The starting design is an antibody Fv set against large ribosomal subunit protein uL29 from Bacteroidota. Every structure and binding outcome here comes from computation, and none is measured in an experiment.

Target sequence: MKKEEIKELSTQDLKDRLEQMEQEYAQLKINHSISPLDNPAKITAERKMIARVKTELRARELNIK

Starting design: VH: QVQLVQSGAEVKKPGSSVKVSCKASGGTFSNKAFSWVRQAPGQGLEWMGWINAYFNLANYAQKFQGRVIITADESSNTAYMELNSLKSEDTAVYYCAKGSSDDSFSSSFNFLRGFGIWGQGTMVTVSS VL: DIVLTQTPLSLPVSLGDQASISCRSSQSFLGDRALRRLHWYLQKPGQSPKLLIYKGSNLASGVPDRFSGSGSGTDFTLKISRVEAEDLGVYFCSQHVSINLITFGAGTKLELK

The two are predicted to dock like this:
Amino acid sequence: MKKEEIKELSTQDLKDRLEQMEQEYAQLKINHSISPLDNPAKITAERKMIARVKTELRARELNIK
Amino acid sequence: QVQLVQSGAEVKKPGSSVKVSCKASGGTFSNKAFSWVRQAPGQGLEWMGWINAYFNLANYAQKFQGRVIITADESSNTAYMELNSLKSEDTAVYYCAKGSSDDSFSSSFNFLRGFGIWGQGTMVTVSS
Amino acid sequence: DIVLTQTPLSLPVSLGDQASISCRSSQSFLGDRALRRLHWYLQKPGQSPKLLIYKGSNLASGVPDRFSGSGSGTDFTLKISRVEAEDLGVYFCSQHVSINLITFGAGTKLELK
């Protein structure tokens, strides 16, 4: 997912997507702790994507130019 | 390259339910998102919802909320769409579809580039 | 909530003609981003839809360059510079509005005169 595609979404749409992403991430960590994942890079990738969405939402709150 | 193969045509009575399957094969396993779209005879396309098969987390179009159940079996790369309380206006071809990109990381951003991969369709006929 | 209105509903052509198909969204809250959420599909008789253009102007894999897409605001256009027989069928626009809302236009049938 490119940074520009995140910017193309409305603030409310990003909030709704973030909520689902955080549910998925929490479940991914639980699954890994019970039975280690074949590809632990999935956890890192999900965390990075969540951080990109949160950064964009924070920038909109602060009206960063 | 990913291929989507759907279950066969079904004839149903009003008030019953139907469950259509969609199996993905032939590509990488990284894209876990399946979308369902229907097309009534001679009509346009209508999006029903989507699921991330790994998390079994579904999102539904408002029109279908409460009538459709989308599930998946991640181990078999198969998604299912169950439509309850069938009416004659539910007669349609039901398609499963996937996004074009093999973006395995964020299910929430699947389909931003449209549906590049489609199943062959499943005709469901609801008649008395 | 969002309605995509396609015009015309039927477009008769001769092979070799230029063709232009319009799609109008009832909502503009996406601003100039609306083009980046609009996609075009072709459905030939008895077949599944096929993605032609994604994000307004990007050709899907294997789609010839006689197809182009453009637009701004609420108005979007698909153009075919020289219609070939394989281009006949029904064209749908689609807009990815939100995680829970993807809409399709009613379709434009491209057919021989």

Binder residues carry HC (heavy chain) or LC (light chain), and unlabelled residues are the target's. Numbering is sequential along each chain, not by an antibody scheme.

CDR-H2 lies along the target helix from Q20 to N31, while CDR-H3 reaches M1, L9, R17 and M21. Basic residues of CDR-L1 and CDR-L2 face the acidic E5 and E8, and CDR-L3 sits by D13 and R17. Each step is compared with the parent sequence, the best design up to that point.

## Step 1

HC L57 rests on E24, and HC F109 lies among M1, L9, R17, M21, M49 and V53. Is the design a worse binder after HC L57→N and HC F109→D?

Prediction: No, it binds better and becomes the parent sequence. HC N57 only grazes the target, while HC D109 hydrogen-bonds to the M1 backbone. HC S106 gains a hydrogen bond to E46, and the HC S107 backbone gains one to E24. These polar contacts may outweigh the lost packing, though neither substitution is tested alone.

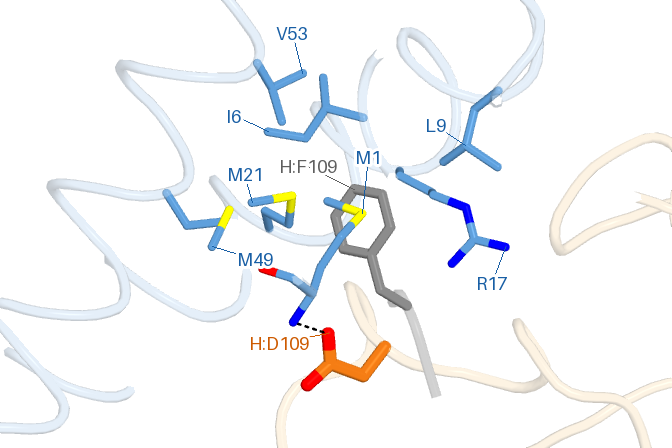
HC F109→D near M1, L9, R17 and M21, with the old side chain gray, the new one orange and target residues blue. The close-ups each come from a single predicted structure, whose polar contacts are dashed; the discussion ignores those that don't recur across predictions.

## Step 2

HC F55 covers E24, Q27 and L28, and HC S107 hydrogen-bonds to E24. Do HC F55→Y and HC S107→T strengthen binding?

Prediction: No, binding gets weaker. HC T107 keeps the bonds to E24 and adds contact with Q20, but HC Y55 leaves L28. Losing that hydrophobic contact may be the cost, although either substitution could be responsible.

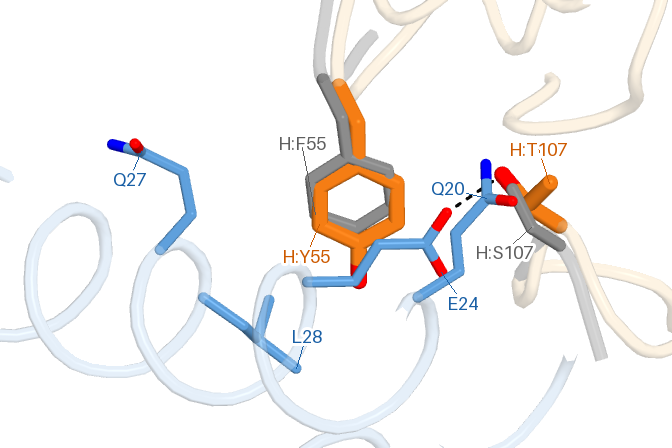
HC F55→Y and HC S107→T with Q20, E24, Q27 and L28.

## Step 3

LC V97, in CDR-L3, just brushes S10 and D13. With LC V97→N, is binding expected to drop?

Prediction: No, it rises, and the substitution is kept. The backbone of LC N97 now hydrogen-bonds to S10. Since the bond comes from the backbone, asparagine probably helps by settling the loop against this polar patch.

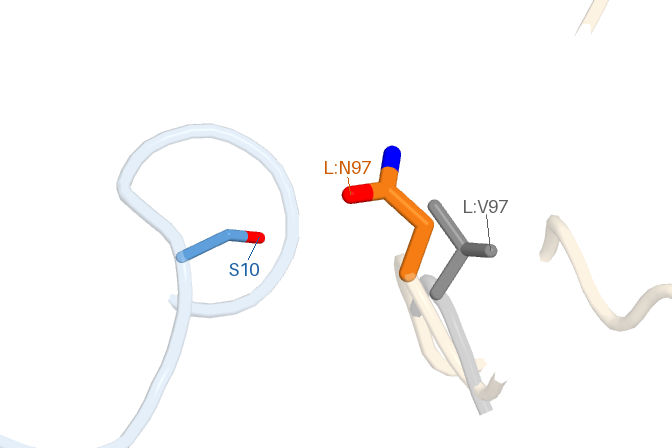
LC V97→N beside S10.

## Step 4

The backbone of HC N110 hydrogen-bonds to R17. True or false: HC N110→F makes a weaker binder.

Prediction: True, it becomes much weaker. HC F110 makes no lasting contact. HC S107 loses its backbone bond to R17, HC S108 leaves M1, LC S98 lets go of D16, and HC R113 approaches the like-charged K2. In these surroundings, the ring seems to disturb CDR-H3.

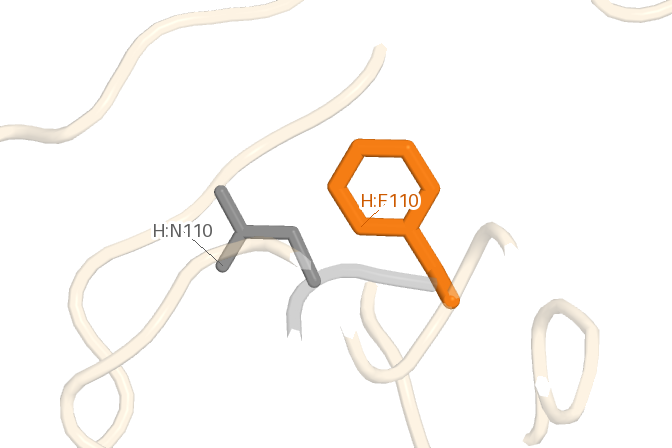
HC N110→F, with the old binder laid onto the new pose.

## Step 5

HC G99 and LC L35 make no stable target contact, LC H96 grazes D13, and HC N110 bonds to R17. If the binder carried HC G99→D, HC N110→F, LC L35→I and LC H96→L, would binding get stronger?

Prediction: Yes, and all four enter the parent sequence. HC F110 now keeps the backbone bond to R17, LC L96 lightly touches L9, D13 and R17, and the other two stay off the target. HC N52 gains a hydrogen bond to E24, while HC Y54 loses its bond to N31 and HC R113 its salt bridge to E5. The accompanying substitutions apparently accommodate the phenylalanine that hurt alone, but which of them matters is unresolved.

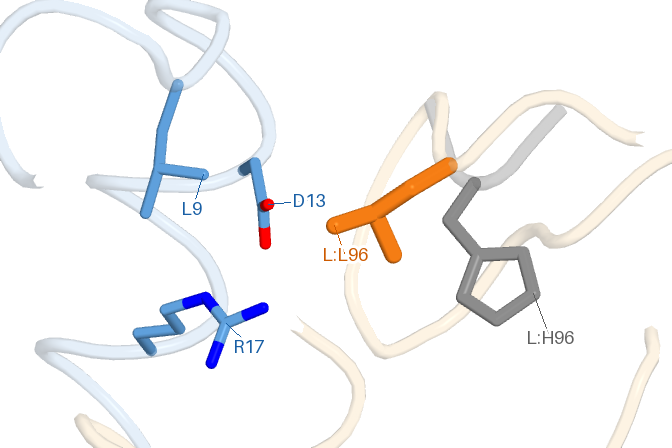
LC H96→L with L9, D13 and R17.

## Step 6

HC Y54 skims L28 and K42, while LC S98 lies against D13 and hydrogen-bonds to D16. Do HC Y54→F and LC S98→P improve recognition?

Prediction: No, recognition worsens sharply, and the binder cannot be placed reliably. Proline lacks both serine's hydroxyl and a backbone NH, and it constrains the loop. That makes it the likelier cause, though it is not tested separately.

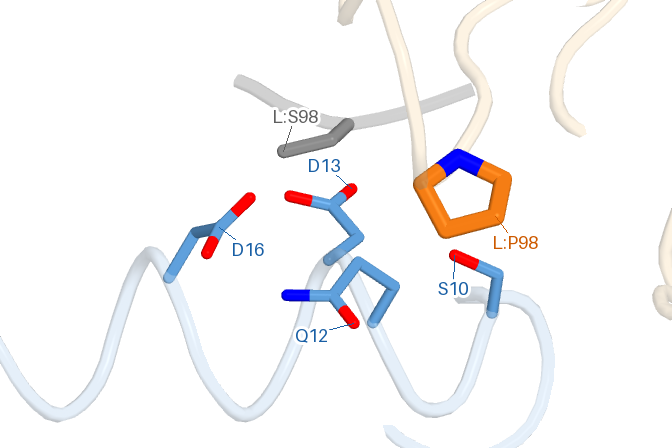
LC S98→P near S10, Q12, D13 and D16, with the variant laid onto the earlier design's pose.

## Step 7

LC F29 stays off the target, and LC K55 forms salt bridges with E5 and E8. Is the design a worse binder after LC F29→L and LC K55→N?

Prediction: No, it binds about the same, and the parent sequence stands. Neither new residue holds the target, but LC R37 trades its contacts with S10 and the E8 backbone for a salt bridge to E8. This may compensate for the missing lysine.

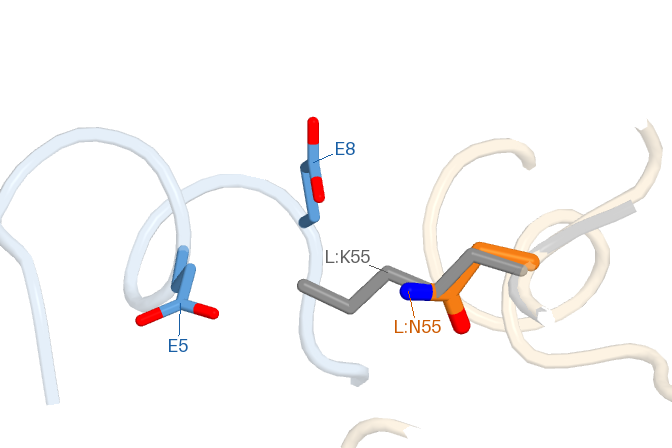
LC K55→N with E5 and E8.

## Step 8

LC R37 hydrogen-bonds to the E8 backbone and lies against L9 and S10. Does LC R37→L strengthen binding?

Prediction: No, binding weakens. LC L37 touches only L9, LC R33 loses K7, and LC R36 loses E8. A new bond from LC D32 to T11 does not make up the difference. The long, hydrogen-bonding arginine probably anchors CDR-L1 in a way leucine cannot.

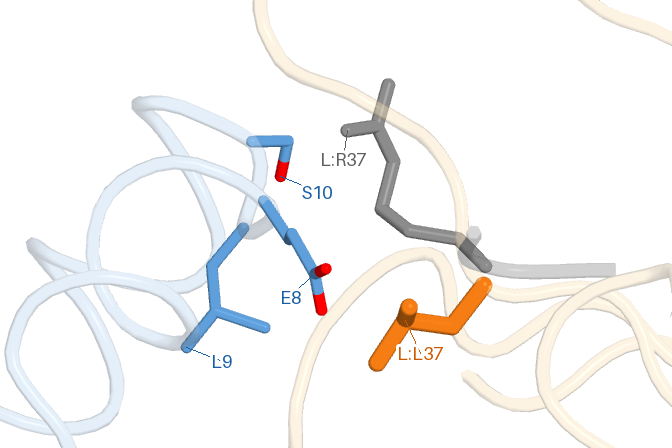
LC R37→L with E8, L9 and S10.

## Step 9

HC F29, in CDR-H1, has no lasting target contact. With HC F29→S, is binding expected to drop?

Prediction: No, it stays level, and the substitution is not kept. The serine also stays clear, which likely explains the indifference. Elsewhere, LC R36 gains a salt bridge to E8.

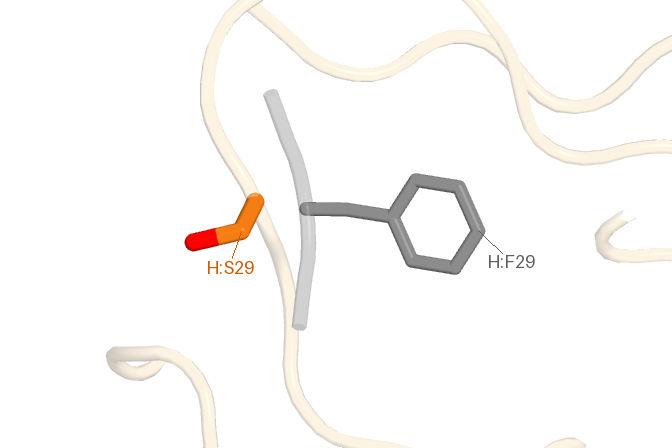
HC F29→S, with no target residue close enough to draw.

## Step 10

HC F105 rests on L28 and K42, HC S106 bonds to E46, HC S107 bonds to R17 and E24, and LC L96 grazes L9, D13 and R17. True or false: HC F105→Y, HC S106→V, HC S107→A and LC L96→K together weaken binding.

Prediction: True, it becomes far weaker, with no dependable binding pose. The serine hydroxyls that face E46 and E24 are gone, and the lysine may bring positive charge near R17. Either could contribute.

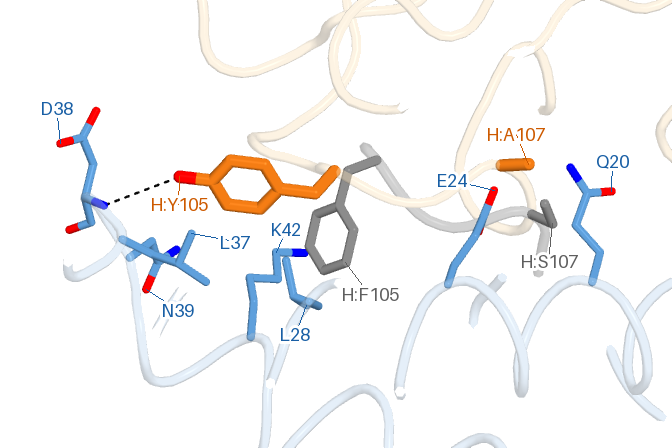
HC S107→A and HC F105→Y with Q20, E24, L28 and K42.

## Step 11

HC A53, in CDR-H2, does not engage the target. If the binder carried HC A53→S, would binding get stronger?

Prediction: No, it would stay about the same, so the parent sequence is unchanged. The added hydroxyl finds no target partner. LC R36 bridges to E8 and LC N100 meets D16, without evident benefit.

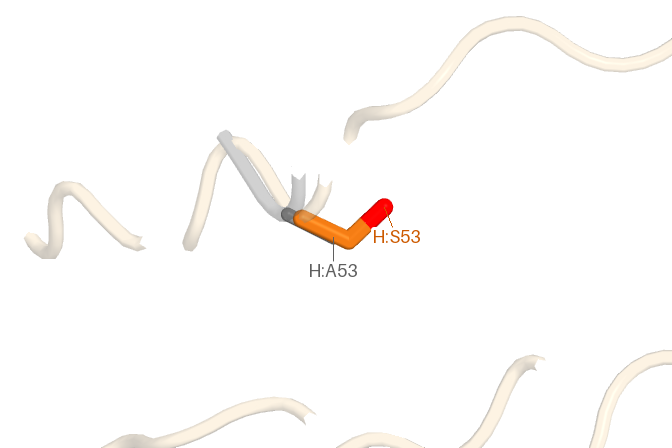
HC A53→S, with no target residue within drawing range.

## Step 12

LC K55 pairs with E5 and E8, and the LC N97 backbone bonds to S10. Do LC K55→H and LC N97→S improve recognition?

Prediction: No, it worsens greatly. LC H55 is out of contact and LC S97 only brushes D13. The binder shifts, so that HC W50 leaves Q20, HC N52 leaves E24 and HC D109 loses its M1 bond. Because step 7 tolerates losing the lysine, suspicion falls on LC position 97, though histidine may contribute.

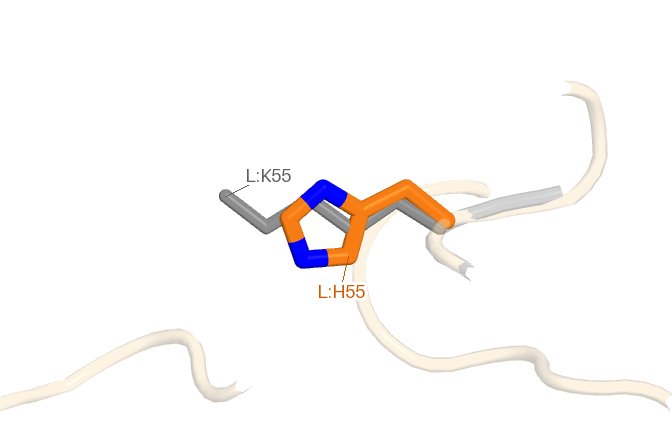
LC K55→H, with the old binder laid onto the new pose.

## Step 13

HC K32, in CDR-H1, makes no persistent contact. Is the design a worse binder after HC K32→R?

Prediction: No, it binds about equally, and the lysine stays. Arginine keeps the charge and likewise misses the target, so it probably has little to alter. The LC R36 salt bridge to E8 appears again.

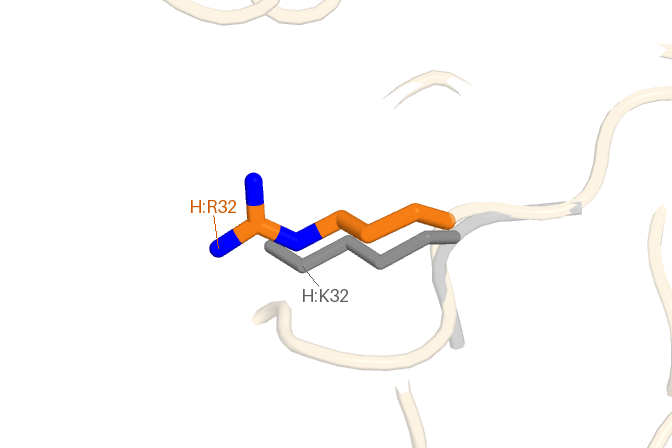
HC K32→R, with no target residue near enough to show.

## Step 14

HC N52 bonds to E24, HC S108 nestles against M1, M21 and M49, HC D109 bonds to the M1 backbone, and LC K55 pairs with E5 and E8. Do HC N52→R, HC S108→Y, HC D109→F and LC K55→R strengthen binding?

Prediction: No, binding gets much weaker. HC R52 bridges to E24 and LC R55 to E8. HC Y108 reaches M21, A45, E46 and M49, and HC F109 returns to its hydrophobic patch. However, HC F105 leaves L28 and K42, HC S106 loses E46, and LC R33 nears the like-charged R60. The added bulk may displace CDR-H3, though no single substitution can be blamed.

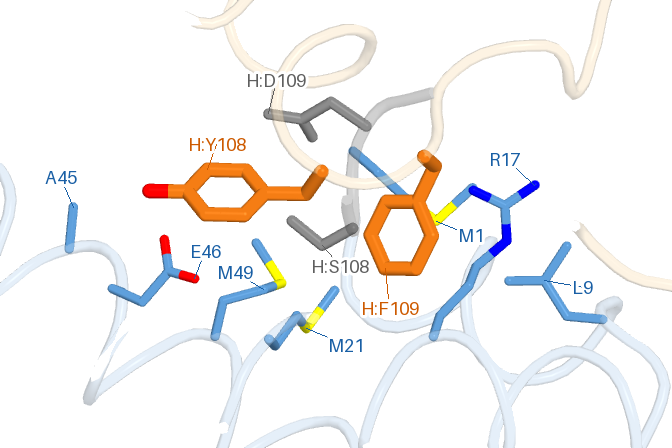
HC S108→Y and HC D109→F with M1, R17, M21, E46 and M49.

## Step 15

HC F105 lies on L28 and K42, and HC S106 hydrogen-bonds to E46. With HC F105→L and HC S106→D, is binding expected to drop?

Prediction: Yes, it drops. HC L105 loses hold of the target, HC D106 sits against the like-charged E46, and HC D109 comes close to E5. Lost ring packing and repulsion between acids are both plausible causes.

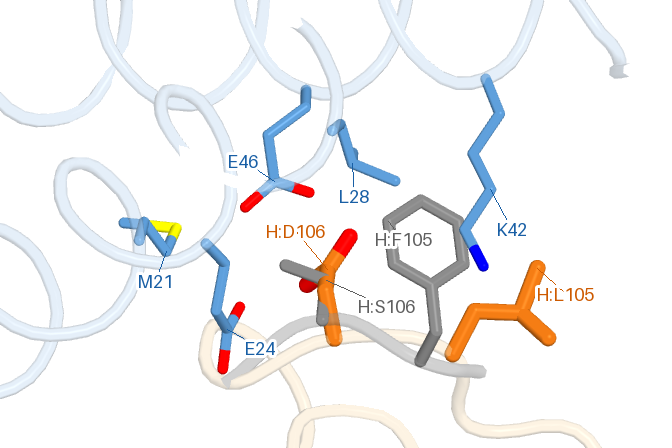
HC S106→D and HC F105→L with L28, K42 and E46.

## Step 16

LC R36 leans on E8. True or false: LC R36→Y makes a weaker binder.

Prediction: False; binding barely shifts, and the arginine is retained. Tyrosine leans on E8 too, suggesting that this position needs no positive charge.

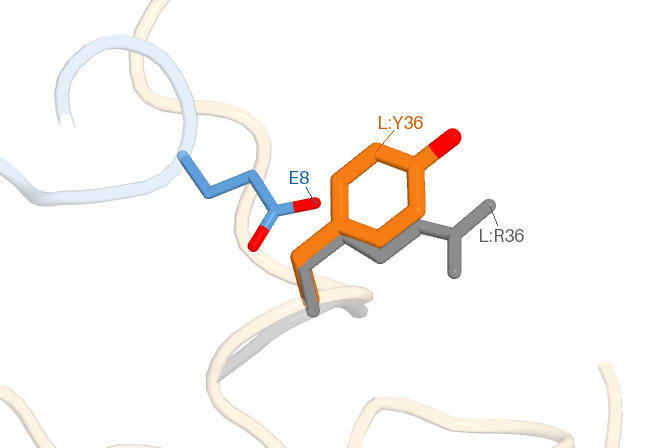
LC R36→Y beside E8.

## Step 17

HC F55 covers E24, Q27 and L28, HC N57 grazes Q20, Q23 and E24, HC L112 rests on M1 and L9, and LC N97 bonds to S10. If the binder carried HC F55→Y, HC N57→F, HC L112→G and LC N97→T, would binding get stronger?

Prediction: No, it would weaken greatly. HC Y55 keeps its neighbours and HC F57 meets Q23 and E24, but HC G112 loses contact and LC T97 only skims D13. The binder moves, pulling HC W50 and HC N59 off Q20 and HC N52 off E24. As in step 12, a shift accompanies the loss of LC N97, though removing the leucine could matter as much.

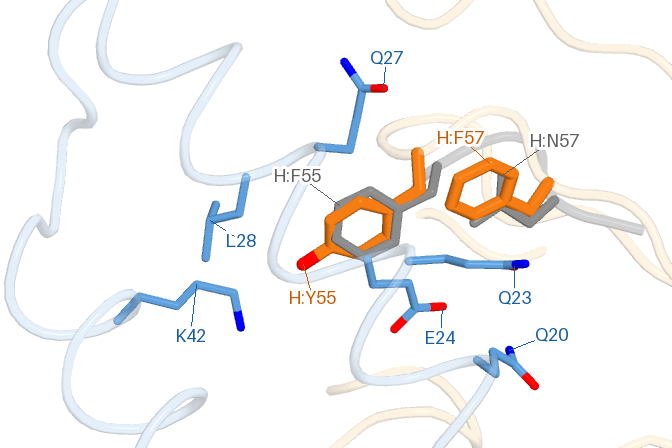
HC F55→Y and HC N57→F with Q20, Q23, E24, Q27 and L28.

## Step 18

HC F105 sits against L28 and K42. Does HC F105→Y improve recognition?

Prediction: No, recognition is essentially unaffected, and the phenylalanine stays. HC Y105 remains on K42 and trades L28 for a hydrogen bond to the K42 backbone, apparently an even exchange. This substitution alone therefore does not explain step 10.

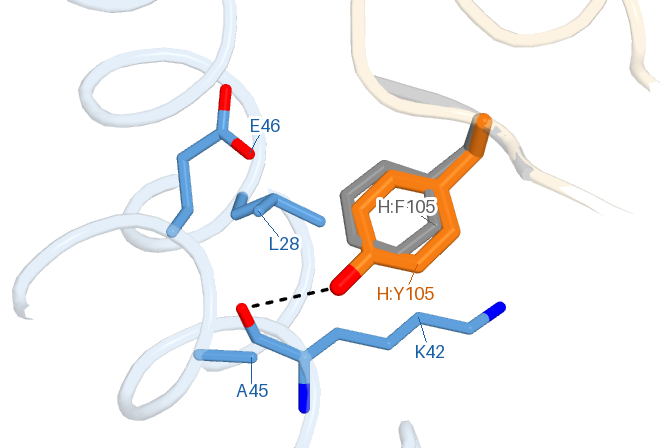
HC F105→Y with L28, K42, A45 and E46.

## What the predictions favor

The best design is the parent sequence from step 5. It carries HC L57→N, HC G99→D, HC F109→D, HC N110→F, LC L35→I, LC H96→L and LC V97→N. It is predicted to bind far better than the start, with a confidently modelled interface.

Final sequence: VH: QVQLVQSGAEVKKPGSSVKVSCKASGGTFSNKAFSWVRQAPGQGLEWMGWINAYFNNANYAQKFQGRVIITADESSNTAYMELNSLKSEDTAVYYCAKDSSDDSFSSSDFFLRGFGIWGQGTMVTVSS VL: DIVLTQTPLSLPVSLGDQASISCRSSQSFLGDRAIRRLHWYLQKPGQSPKLLIYKGSNLASGVPDRFSGSGSGTDFTLKISRVEAEDLGVYFCSQLNSINLITFGAGTKLELK

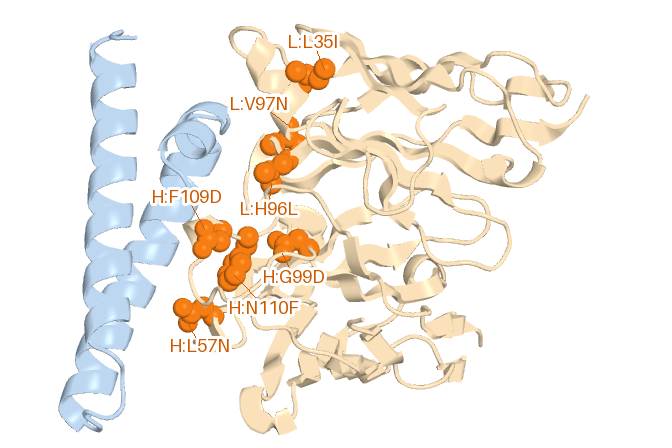
The final complex, with the target pale blue, the binder pale orange and side chains that differ from the start as orange spheres.

In CDR-H3, the predictions favor an aromatic ring at HC 105 near K42, small serines at HC 106 to 108, aspartate at HC 109 by the M1 backbone, and leucine at HC 112 over M1 and L9. HC F110 holds R17 through its backbone, but is tolerated only alongside its step 5 companions. In CDR-H2, HC W50 and HC F55 supply packing, while the amides of HC N52 and HC N59 meet E24 and Q20. Much of this evidence comes from grouped substitutions.

The clearest single preferences are LC R37 at the E8 backbone and LC N97 at S10, with LC S98 and LC I99 holding D13 and D16 nearby. Positive charge at LC 36 or LC 55 appears individually dispensable, and the tested changes at HC 29, 32 and 53 make little difference.

The predictions argue against an acid facing E46, stripping the CDR-H3 hydroxyls, large rings at HC 108 and 109 together, and proline at LC 98. Overall, they favor a well-seated network of hydrogen bonds over added hydrophobic bulk.